Designing an antibody Fv against the DUF4351 domain-containing protein from Chroococcales

Target sequence: MRTFYPMSNHLQYQRLSQSQQEKMSALSDALSSVLNYGEEGLLIAIQILNNEKGQMRLSAYDLLWEKLDDIGKKKLIKLLLKS

Starting Fv, with heavy and light chains each numbered sequentially: VH: QVQLQQSGPGLVKPSGTLSLTCAVSGASIADHGGWSWVRQSPGRGLEWIGGIYHGGNIKYSPSLKSRVTMSVDQPKNQFSLHLTSVTAADTAVYYCARLGLSSSYWGQGTLVTVSS VL: DIQLTQSPSSLSVSVGDRVTITCRASQADENFIAWYQQKPGKAPKLLLYAYRKLASGVPSRFSGSGSGTDFTLTISSLQPEDFATYYCQHQISLNFFGGGTKVEIK

In silico complex, binder last:
């Protein structure tokens, strides 16, 4: 399994290796689970995403974004802009 | 790589229903949100029609809400657009897309002409 | 509902020019804007998100700024591949687009 991805790709969510597709699916399930706990779940979700790096972190932020309501989306962008 | 492939008729009679389908490969619709339809009249700007979000929440443009329906076929990994009571004003190129925070993926576009 | 008004609707420019396009939101609420580029016969391409963050693979000559209701896309030195139509888009709630700005060769 390759651990290296082209960082120059034009797309945030790129075709991943099978192992990384499984990681993304597991990540999606974990995010959905913790988001059931409201604002505390959002903070946990952000901690989960901060364990990722590079292109995977950007893909994980897109996953989180897609699951959030408008209030959560605004909070996520504000945190992204502070980094 | 996420790819979106559109299908559906390019000619619709006035007062009829415009129906388009977007087949998604490289990602599961159920795992994501932001599955959207956007149209563009000839020589004009982009108009967002609506979007399907994670958990099945659907939002529609208020100007089209009374005539538009969007849906997901999870077994086929497809989502669809239905626009009723069409007129010449609905003639446009229709795009399906996934509109994310930091990325977007677009179908090839379908010109739909409303003509007698 | 938030409306986005772009200006100018078109401009004629030369390679190497500094290009500035504006997008105004109708409400002063927390606005987060994306910018898209579209060439004839092609789907739009995301350039910027969260008003100032570059999308993957977008050259650094593109930049975004703004706050409140006023947002700006800047191309620091226009290249031949930058002749296109540019749209702003609201990223929260309803994803309305601005009316577009056509950047044409002089």
């Amino acid at each position: 399994m390759r651990t290296f991805y082209p960082m120059s790709n034009h797309l945030q969510y790129q075709r991943l290796s099978q192992s990384q597709q499984e990681k993304m699916s597991a990540l999606s399930d974990a995010l959905s689970s913790v988001l059931n706990y409201g604002e505390e779940g959002l903070l946990i979700a952000i901690q989960i995403l901060n364990n990722e790096k590079g292109q995977m972190r950007l893909s994980a932020y897109d996953l989180l974004w897609e699951k959030l309501d408008d209030i959560g989306k605004k909070k996520l962008i504000k945190l992204l802009l502070k980094s | 790589q996420v790819q979106l492939q559109q299908s559906g008729p390019g000619l619709v009679k006035p007062s009829g229903t415009l129906s388009l389908t977007c087949a998604v490969s490289g990602a599961s619709i159920a795992d994501h949100g932001g599955w959207s339809w956007v149209r563009q009249s000839p020589g004009r700007g982009l108009e967002w029609i609506g979007g399907i979000y994670h958990g099945g929440n659907i939002k529609y443009s208020p100007s089209l809400k009374s005539r538009v329906t969007m849906s997901v076929d999870q077994p086929k990994n497809q989502f669809s657009l239905h626009l009723t009571s069409v007129t010449a004003a609905d003639t446009a190129v229709y795009y399906c897309a996934r509109l994310g925070l930091s990325s977007s993926y677009w179908g090839q576009g379908t010109l739909v002409t409303v003509s007698s | 509902d938030i409306q986005l008004t772009q200006s100018p609707s078109s401009l004629s420019v030369s390679v190497g020019d500094r290009v500035t396009i504006t997008c105004r939101a109708s409400q002063a609420d927390e606005n987060f804007i994306a910018w898209y580029q579209q060439k004839p016969g092609k789907a739009p391409k995301l350039l910027l998100y969260a008003y100032r963050k570059l999308a993957s693979g977008v050259p650094s000559r593109f930049s975004g700024s703004g706050s409140g209701t006023d947002f700006t896309l800047t191309i620091s030195s226009l290249q031949p591949e930058d002749f296109a139509t540019y749209y702003c888009q609201h990223q929260i709630s309803l994803n309305f687009f601005g009316g577009g700005t056509k950047v044409e060769i002089k």

Nothing here has been assayed; every structure and every effect on binding is a model's prediction.

1. If heavy Y53L+S102G+Y105D + light S56T were built, would it be expected to outbind the starting design? Result: probably not; it would fall short. In CDR-H3, heavy G102 keeps the backbone hydrogen bond to target D62 but loses serine's side-chain bond. Heavy L53 gives up a faint contact with target K73, heavy D105 makes no lasting contact, and light T56 grazes target L58. The pose shifts, and heavy G33 and H54 lose hydrogen bonds to target E66 and K67. The cost cannot be assigned to one substitution. The start remains the working design.

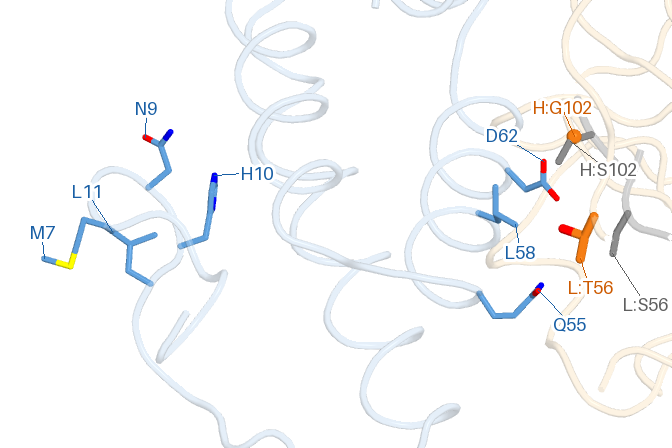
Heavy S102G and light S56T with target Q55, L58 and D62 (old side chains gray, new ones orange, target residues blue). In every panel, a dashed line is a polar contact in that particular model; the text counts only contacts that most of the models share.

2. What would you expect heavy G100L + light Q91I to do to binding? Result: probably strengthen it. In CDR-H3, heavy G100 only brushed target W65, whereas leucine rests against target D62. In CDR-L3, light I91 keeps glutamine's contact with target W65 and adds I77, both natural partners for a nonpolar side chain. Heavy S102 also gains target L58, although some neighboring contacts lapse. Fuller packing plausibly explains the gain, and both substitutions enter the working design.

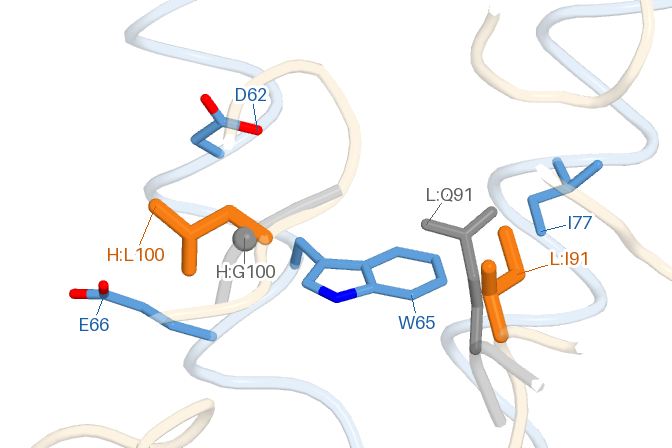
Heavy G100L and light Q91I with target D62, W65, E66 and I77.

3. Is heavy Y53V+L100W+L101I+S103Y predicted to improve or spoil binding? Result: to spoil it severely. No reliable complex emerges, so the new contacts are unknown. Previously, heavy L100, L101 and S103 all engaged target D62, and L101 also lay against target W65. Tryptophan and tyrosine may overcrowd this stretch of CDR-H3, though the other substitutions could contribute.

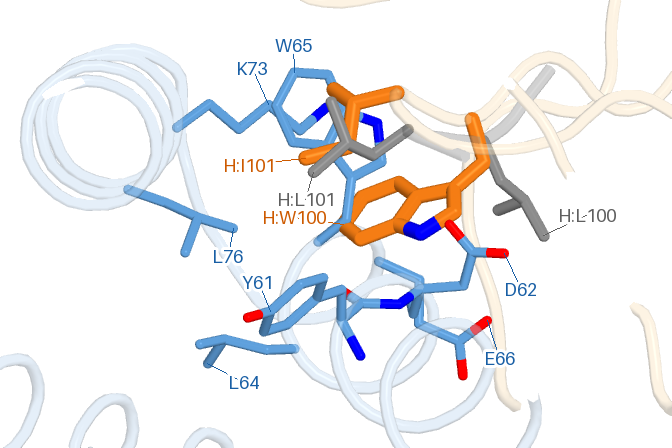
Heavy L100W and L101I, overlaid on the earlier design's pose, with target Y61, D62, W65 and E66.

4. Is heavy H32S+H54Y+L100G + light I92V a better, worse or equivalent binder in the model? Result: worse. Heavy S32 in CDR-H1 loses histidine's hydrogen bond to target E66, while heavy Y54 in CDR-H2 adds E66 to its contact with target K67. Heavy G100 gives up packing against target D62, and the shorter light V92 in CDR-L3 no longer reaches target W65. Packing against target L58 also thins. Smaller side chains may leave the interface underfilled.

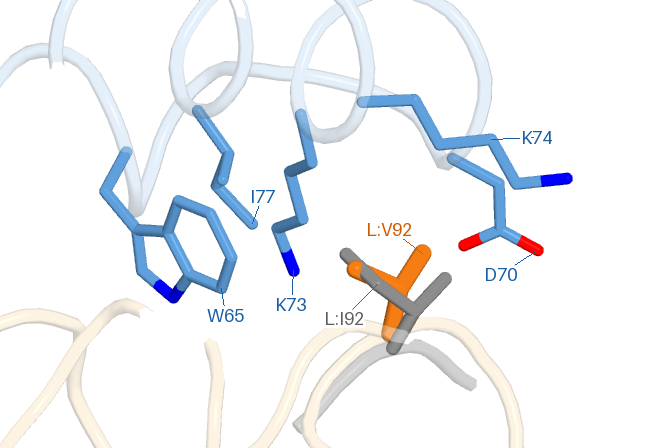
Light I92V with target W65, D70, K73, K74 and I77.

5. Would heavy L100N + light R52L be expected to beat the working design? Result: probably not; they would be even. Heavy N100 still lies against target D62 and adds a hydrogen bond to target E66, but heavy L101 loses its backbone bond to D62. In CDR-L2, light L52 keeps contact with target L81 without arginine's hydrogen bond to its backbone. These changes may cancel, and heavy 100 apparently need not be hydrophobic.

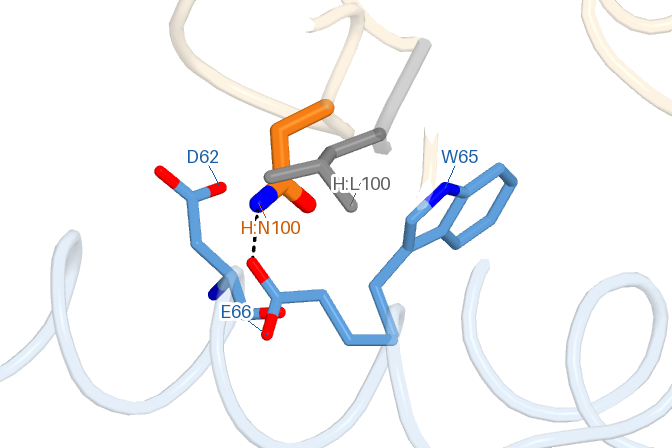
Heavy L100N with target D62, W65 and E66.

6. What should heavy G33D+S102K do to predicted binding strength? Result: weaken it greatly. The model finds no dependable pose. Heavy G33 in CDR-H1 sat beside target E66, which could repel an aspartate. Lysine also removes the heavy S102 hydroxyl from its place by target L58 and D62. Neither effect is isolated.

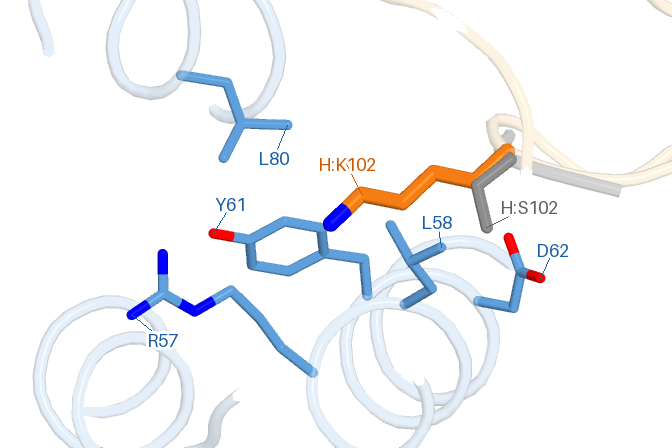
Heavy S102K, overlaid on the earlier design's pose, with target L58, Y61 and D62.

7. Does heavy Y53F+S102D + light E30D+I91T tend to help or harm modelled binding? Result: it harms it badly. With the pose uncertain, only the old contacts offer clues. Heavy D102 would put an acid beside target D62. Light D30 shortens the CDR-L1 side chain that formed a salt bridge with target K78, and light T91 offers less nonpolar surface to target W65 and I77. Any of these could matter.

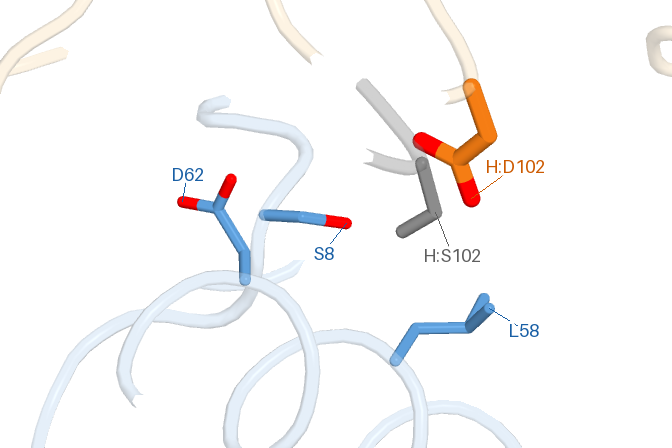
Heavy S102D with target S8, L58 and D62.

8. Evaluate heavy H32S+H54Y: is the predicted binding better, worse or equivalent? Result: equivalent. Heavy S32 again loses the hydrogen bond to target E66, and heavy Y54 lies against target K67 as histidine did. Both histidines therefore seem replaceable. The drop in variant 4 more likely involves heavy L100G, light I92V or their combination with this pair.

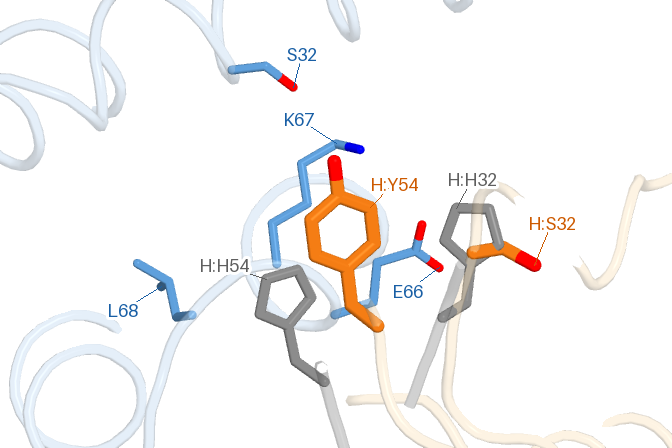
Heavy H54Y and H32S with target S32, E66, K67 and L68.

9. If built, would heavy K59R + light S93A be expected to outperform the working design? Result: probably not; the two would be level. In CDR-H2, heavy R59 preserves lysine's salt bridge to target D70. In CDR-L3, light A93 lacks the hydroxyl that bonded to the same aspartate. That bond appears dispensable, at least with a positive charge nearby.

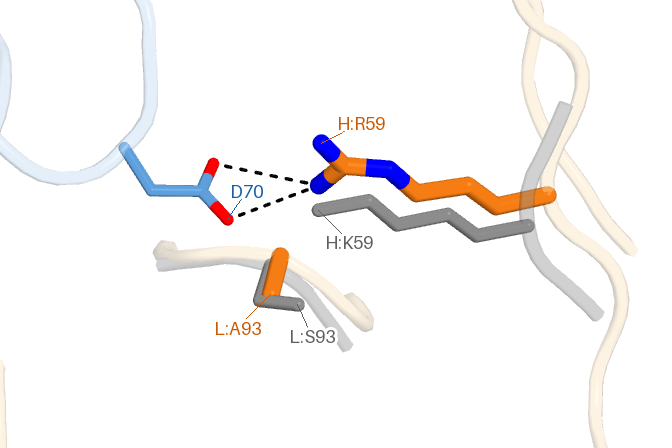
Heavy K59R and light S93A with target D70.

10. What would you expect of heavy R98Y+S102Q + light F32Y+S56T? Result: probably no change in binding. Heavy Y98 in CDR-H3 forfeits the salt bridge to target E66. Heavy Q102 keeps the bonds to the target L58 backbone and, through its own backbone, to D62, but loses serine's other contacts. Light Y32 in CDR-L1 holds target K74 and I77 but not K78, and light T56 drifts from target Q55 toward L58 as the pose shifts. The contacts do not explain why these losses cost so little.

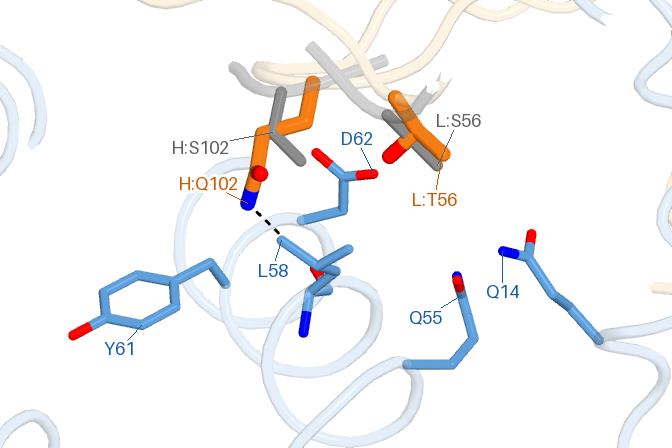
Heavy S102Q and light S56T with target Q55, L58, Y61 and D62.

11. Is heavy Y53T+L100F+S102P + light I91F predicted to improve or spoil binding? Result: to spoil it markedly. No credible pose is found. Proline lacks a backbone NH, so heavy P102 could not donate a hydrogen bond to target D62. Phenylalanines may also be too bulky where heavy L100 met target D62 and light I91 met target W65 and I77.

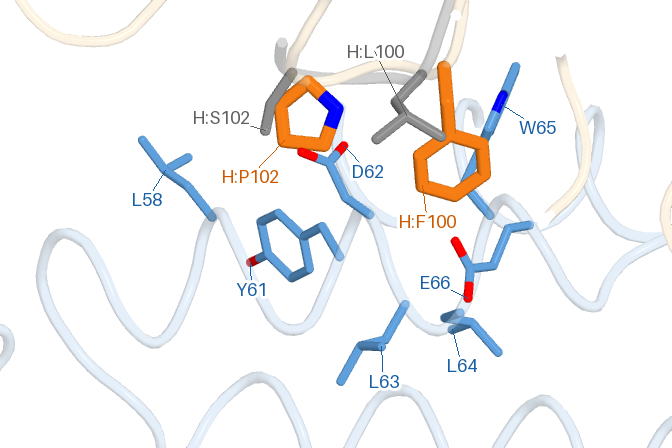
Heavy L100F and S102P, overlaid on the earlier design's pose, with target L58, D62, W65 and E66.

12. How does heavy H54N+L99F+S103E + light E30M rate in the model: better, worse or equivalent? Result: much worse. The complex cannot be placed reliably. Heavy S103 bonded to target D62, which would probably repel a glutamate, and light M30 cannot keep the salt bridge to target K78. Heavy N54 replaces the ring against target K67, while heavy F99 adds bulk near target W65. Poorer charge matching is one possible cause.

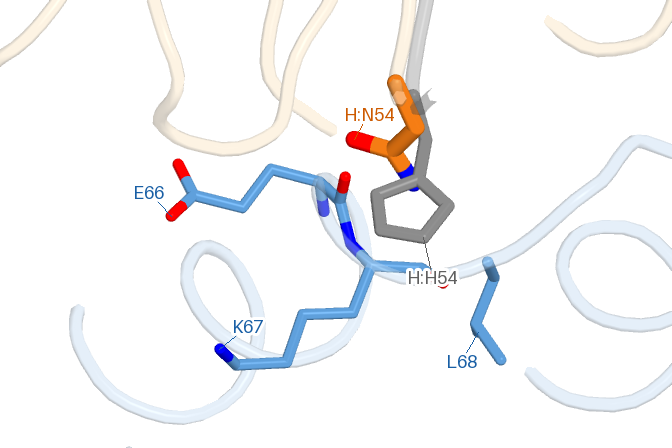
Heavy H54N, overlaid on the earlier design's pose, with target E66, K67 and L68.

13. Would heavy S102R + light F32Q be expected to bind more tightly than the working design? Result: probably not; they would tie. Heavy R102 keeps only the backbone hydrogen bond to target D62, but its long side chain lies along target L58 and Y61. Light Q32 keeps target K74 and loses I77 and K78, while light N31 picks up target L81. Since arginine is tolerated here, length and positive charge at heavy 102 seem unlikely to explain variant 6 alone.

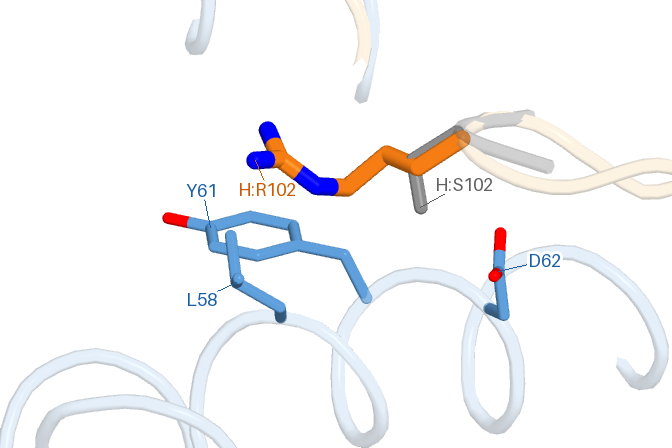
Heavy S102R with target L58, Y61 and D62.

14. What is heavy Y53N+L100R + light R52W+I92R likely to do to predicted binding? Result: weaken it sharply. No trustworthy pose remains. Light I92 nestled among target W65, D70, K73 and K74, where arginine might be crowded or repelled by the lysines. Heavy R100 and light W52 also add bulk, near target D62 and L81 respectively, so the cause is unresolved.

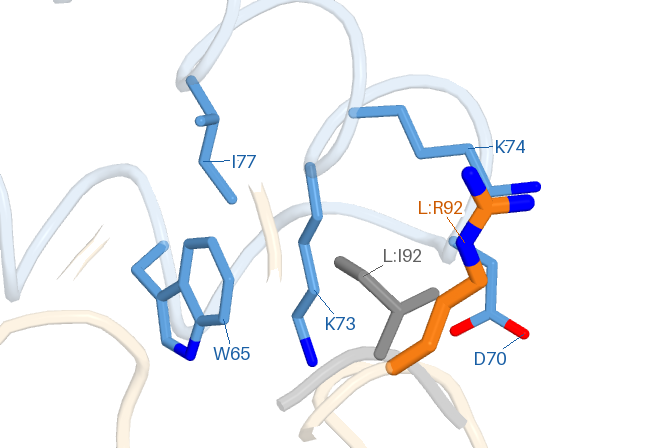
Light I92R, overlaid on the earlier design's pose, with target W65, D70, K73, K74 and I77.

15. Does heavy G33R+K59R+L101F+S102T tend to improve or spoil modelled binding? Result: it tends to improve it. Heavy F101 keeps leucine's contacts with target D62 and W65 and extends to L76, I77 and L80, a hydrophobic patch suited to an aromatic ring. Heavy T102 preserves serine's contacts with target L58 and D62, heavy R59 keeps the salt bridge to target D70, and heavy R33 only skims target E66. The ring is the likeliest source of the gain, though it is not tested alone. All four substitutions join the working design.

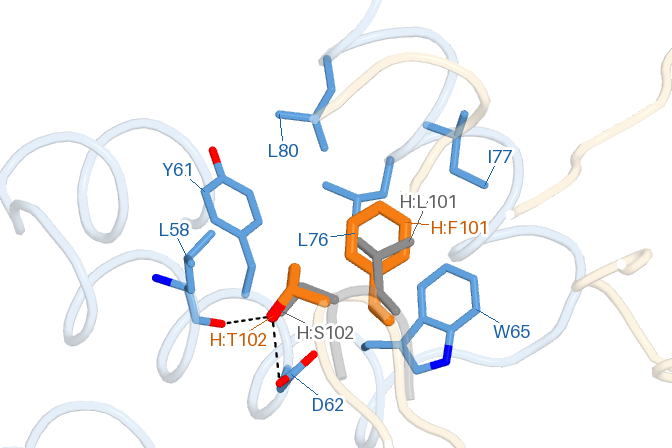
Heavy L101F and S102T with target L58, D62, W65, L76, I77 and L80.

16. Evaluate heavy D31T+S103N: better, worse or equivalent by prediction? Result: equivalent. Heavy T31 in CDR-H1 drops a marginal contact with target E66. Heavy N103 loses serine's hydrogen bond to target D62, and light I92 slips off target W65. The hold that heavy F101 and T102 have on those residues may suffice.

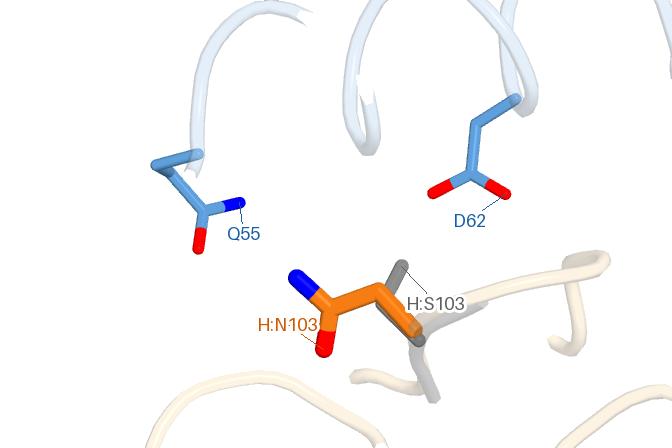
Heavy S103N with target Q55 and D62.

17. If built, would heavy Y53R + light K53I be expected to beat the working design? Result: probably not; they would be even. In the working design, heavy Y53 in CDR-H2 now hydrogen-bonds to target D70. Arginine loses this contact, and heavy H54 loses several with target K67, L68 and D69. In CDR-L2, light I53 trades a faint contact with target L80 for packing against L81, a hydrophobic match that may compensate.

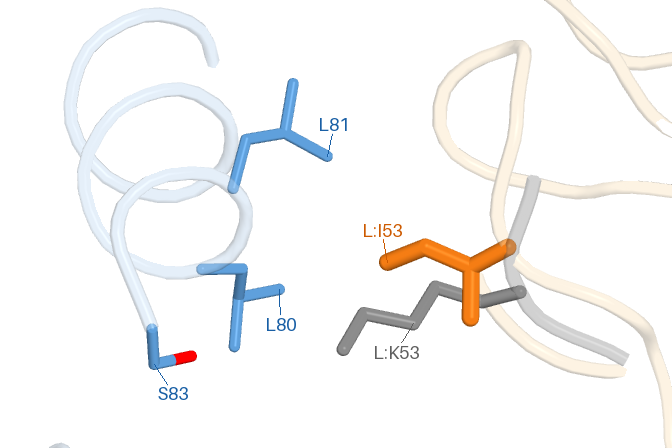
Light K53I with target L80, L81 and S83.

The best design is variant 15, which carries heavy G33R+K59R+G100L+L101F+S102T + light Q91I. It has a confidently modelled interface and is predicted to bind far better than the start.

Final sequence: VH: QVQLQQSGPGLVKPSGTLSLTCAVSGASIADHRGWSWVRQSPGRGLEWIGGIYHGGNIRYSPSLKSRVTMSVDQPKNQFSLHLTSVTAADTAVYYCARLLFTSSYWGQGTLVTVSS VL: DIQLTQSPSSLSVSVGDRVTITCRASQADENFIAWYQQKPGKAPKLLLYAYRKLASGVPSRFSGSGSGTDFTLTISSLQPEDFATYYCQHIISLNFFGGGTKVEIK

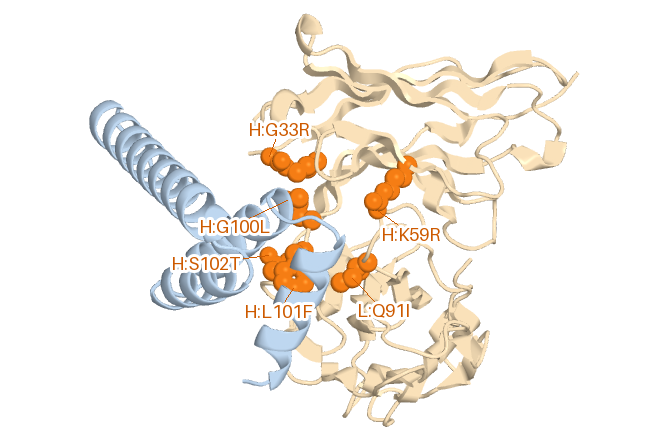
The whole final complex, with the target pale blue, the binder pale orange and side chains that differ from the start as orange spheres.

The predictions favor nonpolar cover for the target's helical surface at W65, L76, I77 and L80: phenylalanine at heavy 101 and isoleucine at light 91, flanked by light I92 and F32. Around target L58 and D62, they favor a medium-sized side chain at heavy 100, such as leucine, and an intact backbone hydrogen bond from heavy 102. Serine or threonine there adds a hydroxyl bond, although glutamine and arginine appear tolerated.

Complementary charges surround this core, with heavy R98 at target E66, lysine or arginine at heavy 59 for target D70, and light E30 at target K78. Several polar contacts, including that of heavy R98, can be lost with little predicted cost.

The predictions disfavor acids at heavy 33, 102 and 103, beside target E66 and D62, as well as very large side chains at heavy 100, proline at heavy 102 and arginine at light 92. Each appears only alongside other substitutions, so these are cautions rather than isolated effects.